# Nanobody mutations at the interface with a DPANN plasmid stabilization protein

The target was a plasmid stabilization protein from the DPANN group.

Target sequence: MYNIHWEEKALHELEKLDSKVSSRIFKKVESLKEGLHLSDIKRLKNSDYFRLRVGDYRIIFSFEDNTITVWKVGHRNHIYDRI

Starting nanobody (numbered sequentially, not by an antibody scheme): QVQLVETGGGLVQAGGSLRLSCAASGNISGIDQMGWFRQAPGKQRELVAAIYPGGLTGYADSVKGRFTISRDNTKGSVYLQMNSLKPEDTAVYYCAAVVYYDDDSNTIYWGRGTQVTVSS

Structure prediction before any mutation:
């Protein structure tokens, strides 16, 4: 089972979203503790970052030392603009 | 195209071990994540274990602590070490590989499966 750490910016981005969307994303990220998302997780090219897909939203995370760190939450149209 | 071939299935007594192997061939450079599914008679196919290029893994609750997924990226191979086997683990086990395309779409390729039978 993995530990989940939310970077402060990512948590702030999550809290700005509509409460239904925010809740769906939080629940899906918590499920990463189990790691079973064969087609929802993709490693980003030439990086140590992954994205988790939740509807139109993407969650950028990394994995090291049994810890998943969430770095960004955003709409698929904008999430890659600042990477 | 990707072709997947599973080996290592068979009959084993409860408490025993088996190691499943899956060899990928064809255009394997595009394979991202790999995993193992299983399907018992009369049940839906379920994801058993998944592994990602960065070493992230996941397991179904029913197999945690007993099964270990591993991968050889250079050979395009994925493995499932199954320990402390139970009759409930009896199923056809399928290897799967996910390929992503430039438009963010994906295809899941499936092997033909290998039978695992655990006798009590």
């Amino acid at each position: 089972m993995y530990n989940i750490h939310w970077e402060e910016k990512a948590l702030h981005e999550l809290e700005k979203l509509d409460s239904k969307v925010s809740s769906r994303i939080f629940k899906k990220v918590e499920s990463l503790k189990e790691g079973l998302h064969l087609s929802d997780i993709k490693r980003l090219k030439n990086s140590d970052y992954f994205r988790l897909r939740v509807g139109d939203y993407r969650i950028i995370f990394s994995f090291e030392d049994n810890t998943i760190t969430v770095w960004k939450v955003g709409h698929r149209n904008h999430i890659y603009d600042r990477i | 195209q990707v072709q997947l071939v599973e080996t290592g299935g068979g009959l084993v007594q409860a408490g025993g071990s088996l190691r499943l192997s899956c060899a990928a061939s064809g255009n394997i450079s595009g394979i991202d994540q790999m995993g193992w599914f299983r399907q018992a008679p009369g049940k839906q196919r379920e994801l058993v274990a998944a592994i990602y290029p960065g070493g992230l893994t996941g397991y179904a609750d029913s197999v945690k602590g007993r099964f270990t997924i591993s991968r050889d990226n250079t050979k395009g191979s994925v493995y499932l070490q199954m320990n402390s086997l139970k009759p409930e683990d009896t199923a056809v086990y399928y290897c799967a590989a996910v390929v992503y395309y430039d438009d963010d779409s994906n295809t899941i390729y499936w092997g033909r499966g290998t039978q695992v039978t655990v006798s009590s």

Every structure and binding outcome here is a computed prediction, not a measurement.

## The CDR2 tip

Our read on the first candidate, G55N+L56A in CDR2, was a probable loss in predicted affinity. Neither it nor the starting nanobody could be placed reliably on the target, so no contacts explained the result. The starting design remained the reference.

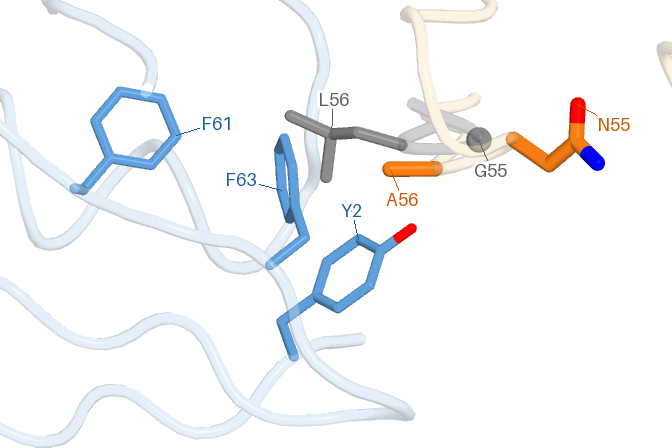
G55N+L56A near target Tyr2, Phe61 and Phe63, with old side chains in gray, new ones in orange and target residues in blue. Each close-up shows one of several predicted models, with close polar atoms joined by dashes; the text follows the consensus of the predictions, so the two can differ.

The predicted effect of G54L on binding was positive. The nanobody now adopted a defined pose, with its Leu54 resting against target Arg43, Asp48 and Phe50. Glycine has no side chain to offer, and leucine plausibly supplied a nonpolar anchor against the phenyl ring and the aliphatic stem of the arginine. This candidate became the reference.

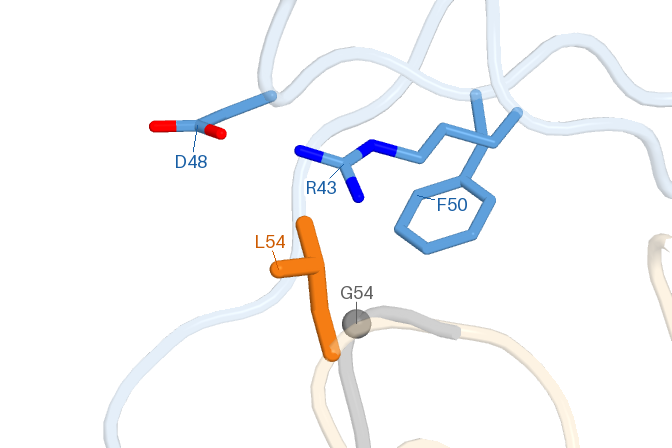
G54L beside target Arg43, Asp48 and Phe50.

Our calculations indicated that L56M was neutral toward complex formation. Binder Leu56 had packed against target Tyr2, Phe61 and Phe63, and methionine kept these partners while also reaching Ile41. CDR3 gained some packing, but binder Tyr59 lost its backbone hydrogen bond with target Glu34. The gains and losses may have cancelled, and Leu56 stayed.

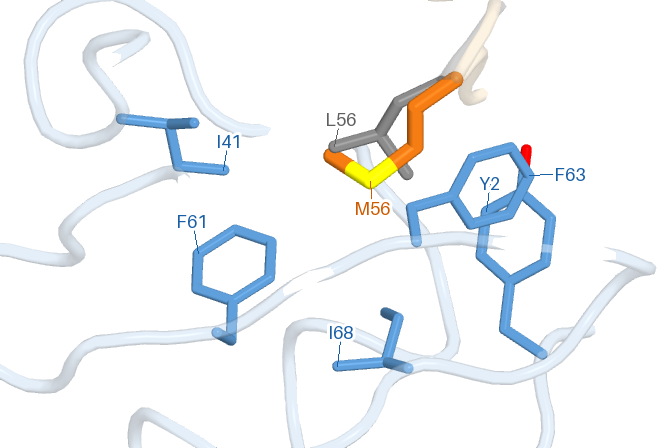
L56M among target Tyr2, Ile41, Phe61, Phe63 and Ile68.

## CDR3 and the target loop around Ser39

With the reference as the baseline, Y100F+I108R raised predicted affinity. Binder Phe100 still lay against target Ser39 and Lys42, though it gave up the tyrosine's hydrogen bonds to the backbone of Ser39 and Ile41. Where binder Ile108 had only grazed target Ser39, Arg108 hydrogen-bonded to it and to the backbone of Leu38. Binder Arg108 and Tyr52 also gained packing against that leucine. A long hydrogen-bond donor may suit this loop, but neither mutation was tested alone. Both were carried forward.

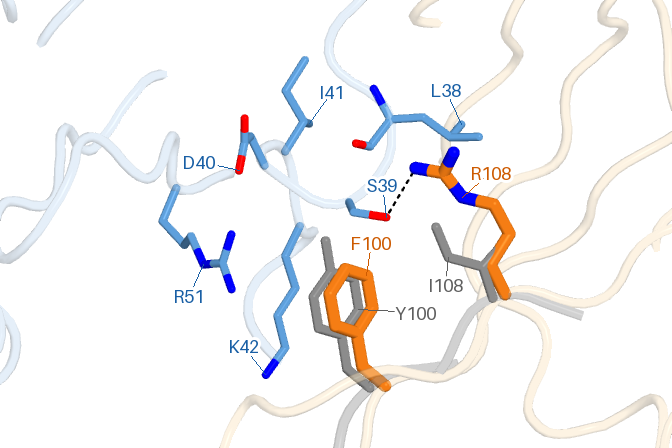
Y100F+I108R with target Leu38, Ser39, Ile41 and Lys42.

## The target's aromatic patch

In our computational screen, L56F was predicted to strengthen binding. Binder Phe56 retained the leucine's contacts with target Tyr2, Phe61 and Phe63 and extended to Ile41 and Ile68. A rigid ring probably filled this hydrophobic patch better than leucine or flexible methionine had. Elsewhere, binder Asn106 gained a hydrogen bond to target Ser39, while binder Tyr52 and Val98 lost contacts with target Leu38. Phe56 joined the reference.

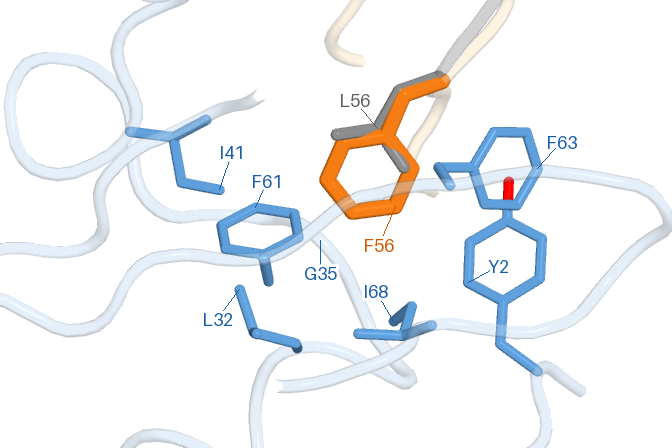
L56F surrounded by target Tyr2, Ile41, Phe61, Phe63 and Ile68.

The F56Y+N106T candidate, modelled in complex with the target, seemed no different as a binder. Its Tyr56 hydrogen-bonded to the backbone of target Leu32 and touched Gly35, but no longer reached Ile68. Binder Thr106 lost the asparagine's bond to target Ser39, and binder Asp32 lost its bond to the backbone of target Arg43. The patch apparently tolerated a hydroxyl that had a partner, but the pair was not kept.

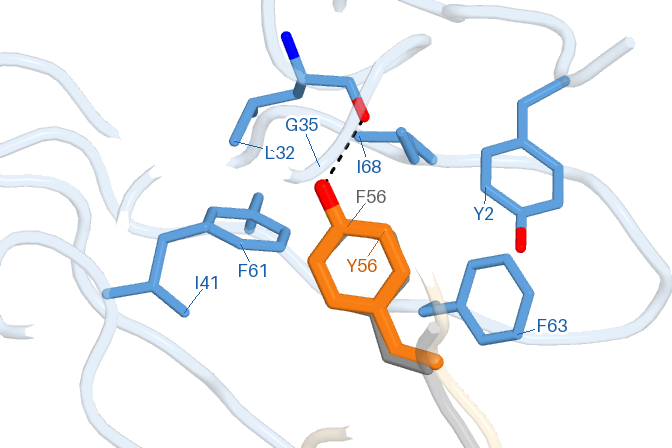
F56Y with target Tyr2, Leu32, Gly35, Phe61 and Phe63.

## Around target Arg43

Our read on L54Y+R108I was a large loss in predicted affinity. Binder Tyr54 hydrogen-bonded to target Arg43 and packed against it and Phe50, but lacked the leucine's contact with Asp48. Binder Ile108 gave up the arginine's packing on target Leu38 and its bond to Ser39, and other contacts shifted across the interface. An oversized ring at 54, the missing arginine or both could have been responsible. The reference was unchanged.

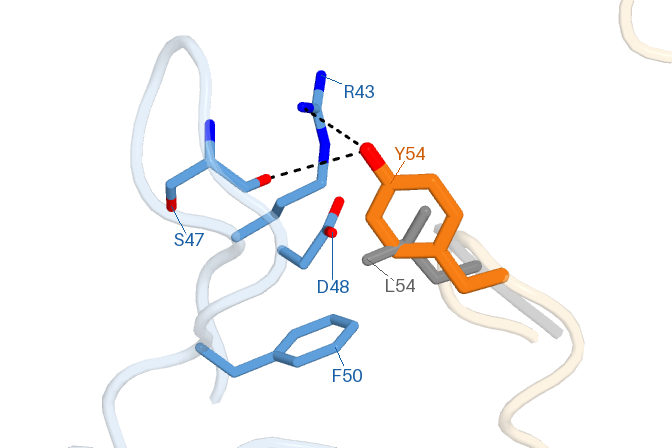
L54Y beside target Arg43, Ser47, Asp48 and Phe50.

The computed effect of D32H, in CDR1, on binding was negative. Binder Asp32 had hydrogen-bonded to the backbone of target Arg43, a role that suits a carboxylate, whereas histidine scarcely reached that residue. Neighbouring binder Gln33 traded a bond to the backbone of target Ser39 for one to Leu38, and other contacts with that loop changed. Because the Asp32 bond had also vanished in the neutral F56Y+N106T candidate, the wider rearrangement may have mattered more. Asp32 was retained.

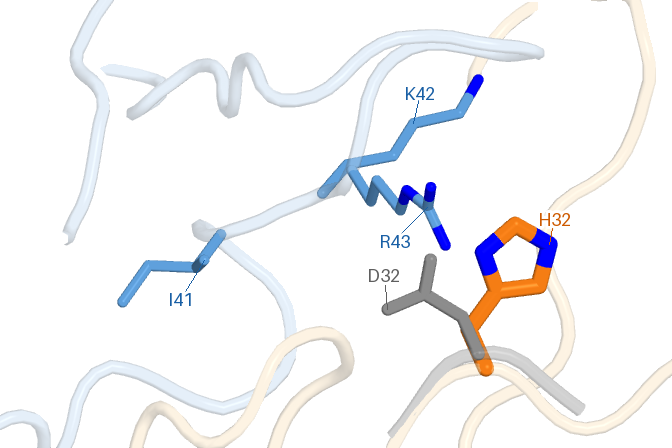
D32H next to target Ile41, Lys42 and Arg43.

Our calculations indicated that L54W strongly disfavored complex formation. Binder Leu54 had fitted against target Arg43, Asp48 and Phe50, but with tryptophan no dependable pose emerged. Taken with the glycine and tyrosine variants, this suggested a site that rewards a medium-sized side chain and has little room for a large ring. Leucine stayed.

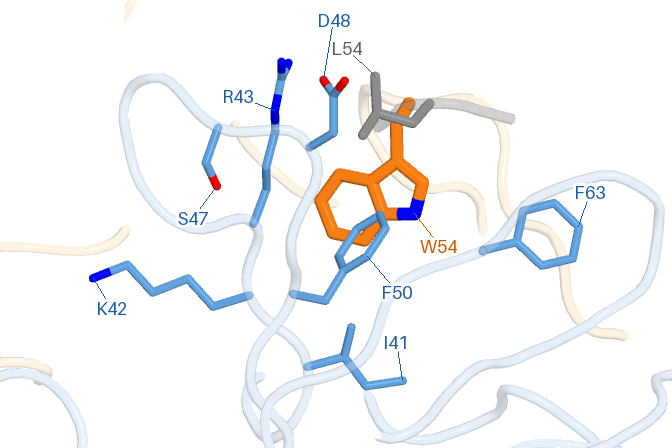
L54W laid onto the earlier design's pose, near target Arg43, Asp48 and Phe50.

## CDR3 and the target's basic residues

Relative to the reference, Y101D+N106F kept predicted affinity at baseline. Binder Tyr101 had only brushed target Lys42, and Asp101 found no lasting partner. Binder Phe106 replaced a hydrogen bond to target Ser39 with packing. Meanwhile, binder Asp103 formed salt bridges with target Arg51 and Arg58 as binder Asp104 lost those with target Lys42 and Arg51, so one carboxylate may have stood in for another. Neither mutation was adopted.

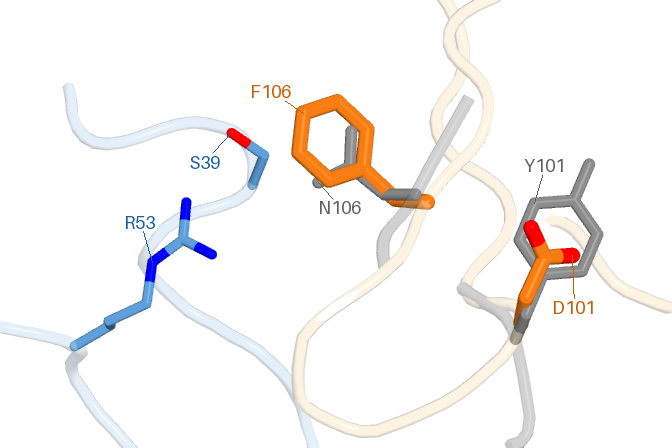
Y101D+N106F with target Ser39 and Arg53.

## The flanks of CDR2

Y59L+N106I was predicted to weaken binding in our screen. Binder Leu59 preserved the main-chain hydrogen bond with target Glu34, while binder Ile106 lost the bond to target Ser39. Candidates with threonine or phenylalanine at 106 had lost that bond without a net penalty, so the contacts did not clearly explain this result. The pair was set aside.

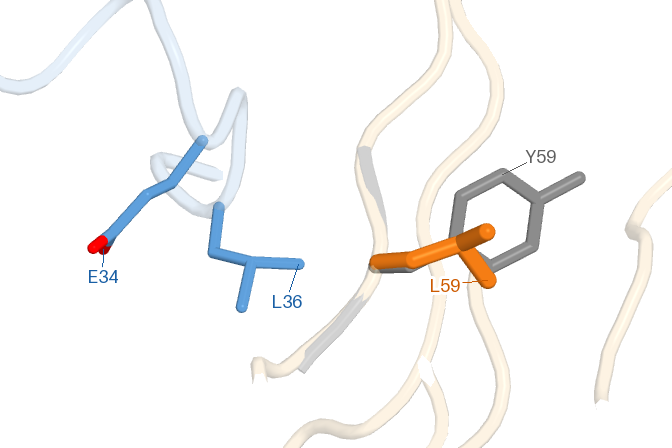
Y59L beside target Glu34 and Leu36.

Modelled with the target, P53L+G58S seemed a far weaker binder. In the reference, binder Pro53 sat against target Arg43 and Phe50, and binder Gly58 lay just within reach of target Glu34, Gly35 and Leu36. The candidate had no trustworthy placement. Losing proline's rigidity or adding a side chain at the glycine could have disturbed CDR2, but the two effects were not separated. Both original residues stayed.

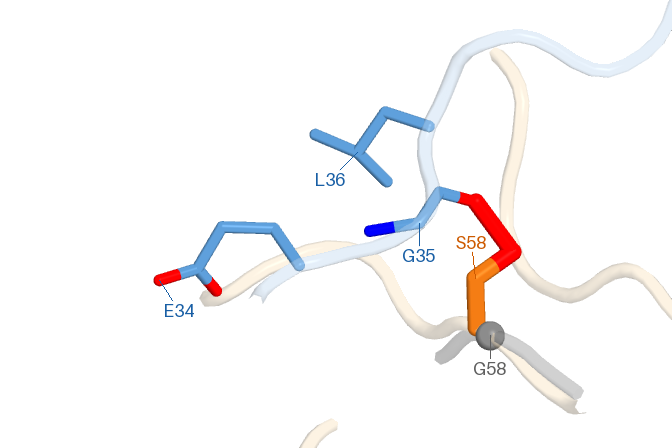
G58S near target Glu34, Gly35 and Leu36.

We read T57I+D102S as a probable gain in predicted affinity. Binder Ile57 kept the backbone hydrogen bond to target Tyr2 but lost the threonine's additional bond to it. Neither aspartate nor serine at binder position 102 held a persistent contact, and binder Asp32 lost its bond to target Arg43. The contacts therefore did not account for the improvement. Both mutations entered the reference.

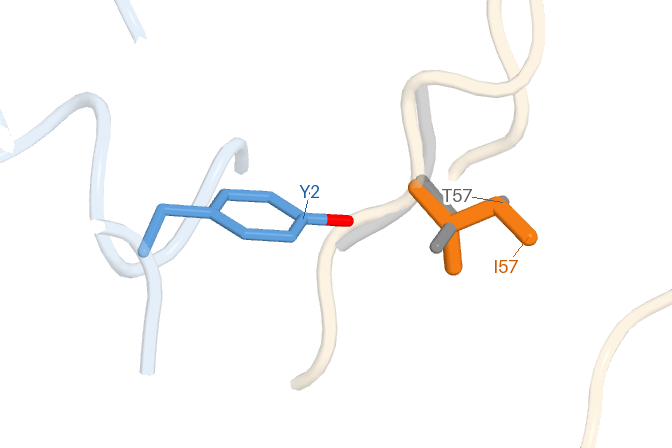
T57I beside target Tyr2.

## CDR1 and the backbone around target Leu38

The modelled effect of Q33N on binding was positive. Binder Gln33 had packed against target Leu38 and hydrogen-bonded to the backbone of Ser39 and Ile41. Asparagine, shorter by a methylene, kept the packing and bonded to the backbone of Leu38 and Ile41. The shorter, less flexible amide may have matched this stretch better, although binder Arg108 lost a bond to the same Leu38 backbone. Asn33 was carried forward.

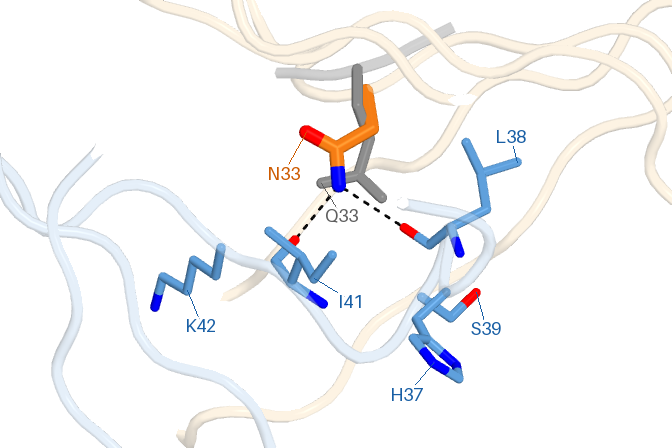
Q33N with target His37, Leu38, Ser39, Ile41 and Lys42.

## Beside target Lys42 and Tyr2

Our calculations indicated that Y101H neither favored nor disfavored complex formation. Histidine, like tyrosine, made only glancing contact with target Lys42. Together with the earlier aspartate variant, this suggested that binder position 101 contributed little. Tyr101 remained.

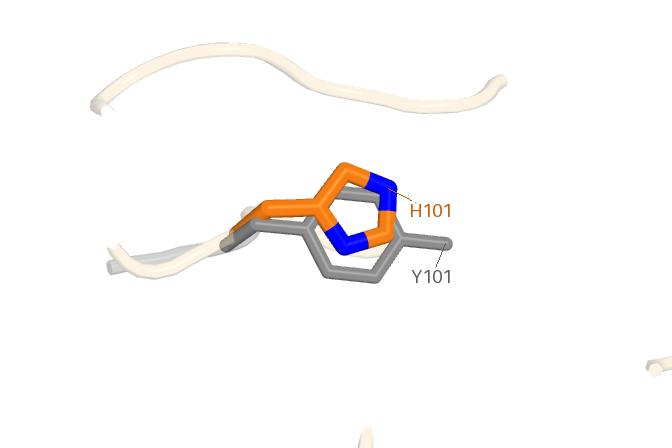
Y101H, with no target residue close enough to be drawn.

Against the reference, I57W lowered predicted affinity. The backbone hydrogen bond to target Tyr2 survived, and binder Phe56 even regained packing against target Ile41, so the contacts left the loss unexplained. The bulky indole found no packing partner of its own on the target, and Ile57 was kept.

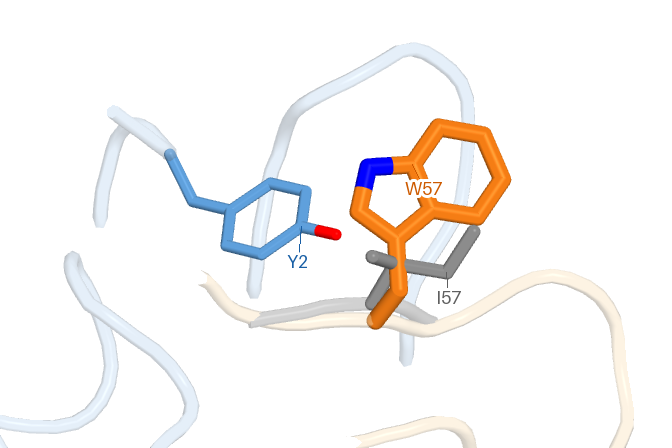
I57W beside target Tyr2.

## The target's Gly35 to Lys42 stretch and nearby arginines

In the screen, N33L+A50F was predicted to weaken binding greatly. Binder Asn33 had bonded to the backbone of target Leu38 and Ile41, and binder Ala50 had lightly touched target Gly35, Leu36 and Leu38. The candidate did not settle into a credible pose. Leucine's side chain cannot make hydrogen bonds, and phenylalanine may have crowded the target loop, so either could have been the cause. Neither was retained.

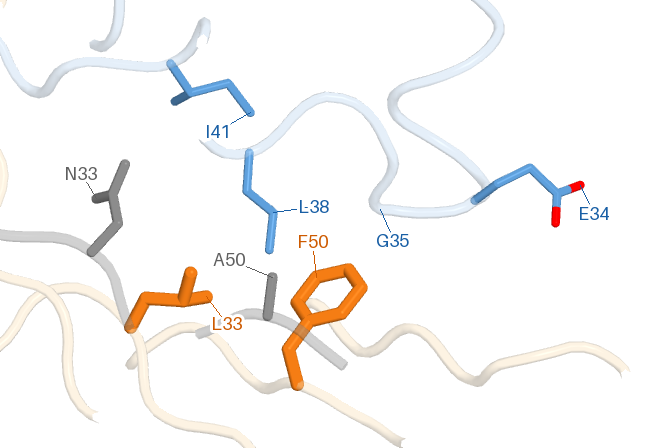
N33L+A50F near target Glu34, Gly35, Leu38 and Ile41.

The modelled F100Y+D104Q candidate appeared to be a much weaker binder. Its Tyr100 recovered hydrogen bonds to the backbone of target Ser39 and Ile41 but lost packing against them. Binder Asp104 had formed salt bridges with target Lys42, Arg51 and Arg58, whereas neutral glutamine managed only a hydrogen bond to Lys42. Removing the charge opposite this basic cluster was a likely cause, though the tyrosine may have contributed. The reference stood.

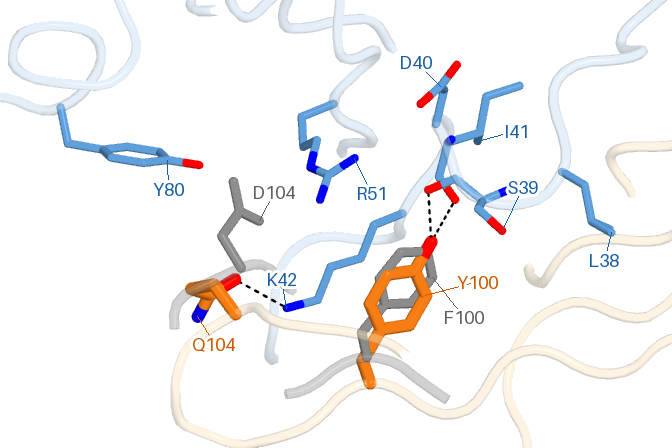
F100Y+D104Q with target Ser39, Ile41, Lys42 and Arg51.

## The whole interface

The best design carried Q33N+G54L+L56F+T57I+Y100F+D102S+I108R. It had a confidently modelled interface and was predicted to bind far better than the starting nanobody.

Final sequence: QVQLVETGGGLVQAGGSLRLSCAASGNISGIDNMGWFRQAPGKQRELVAAIYPLGFIGYADSVKGRFTISRDNTKGSVYLQMNSLKPEDTAVYYCAAVVFYSDDSNTRYWGRGTQVTVSS

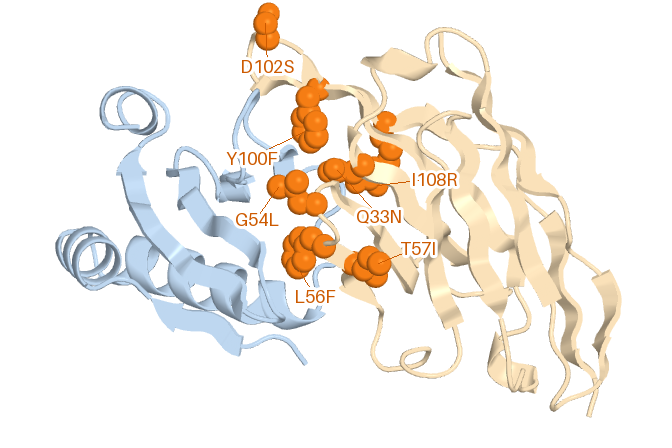
The final complex, with the target in pale blue, the binder in pale orange and side chains that differ from the start as orange spheres.

The predictions favored hydrophobic anchors of the right size in CDR2: leucine at binder position 54 against target Arg43, Asp48 and Phe50, and phenylalanine at 56 against target Tyr2, Phe61, Phe63 and Ile68. They also favored a short amide at binder position 33, bonding to the backbone of target Leu38 and Ile41. Each of these preferences was supported by a single mutation.

Paired mutations pointed less firmly to a carboxylate at binder position 104 facing target Lys42, Arg51 and Arg58, and to binder Phe100 and Arg108 beside target Ser39. Binder Phe37, Tyr52 and Val98 gathered around target Leu38 but were never varied. Binder Ile57 and Tyr59 bonded through the backbone to target Tyr2 and Glu34, yet candidates replacing them fared worse.

The predictions argued against large rings at binder position 54, tryptophan at 57 and histidine at 32. They also disfavored replacing Pro53 together with Gly58, or pairing a nonpolar residue at 33 with bulk at 50. Position 101 looked tolerant, and extra contacts alone did not reliably bring stronger predicted binding.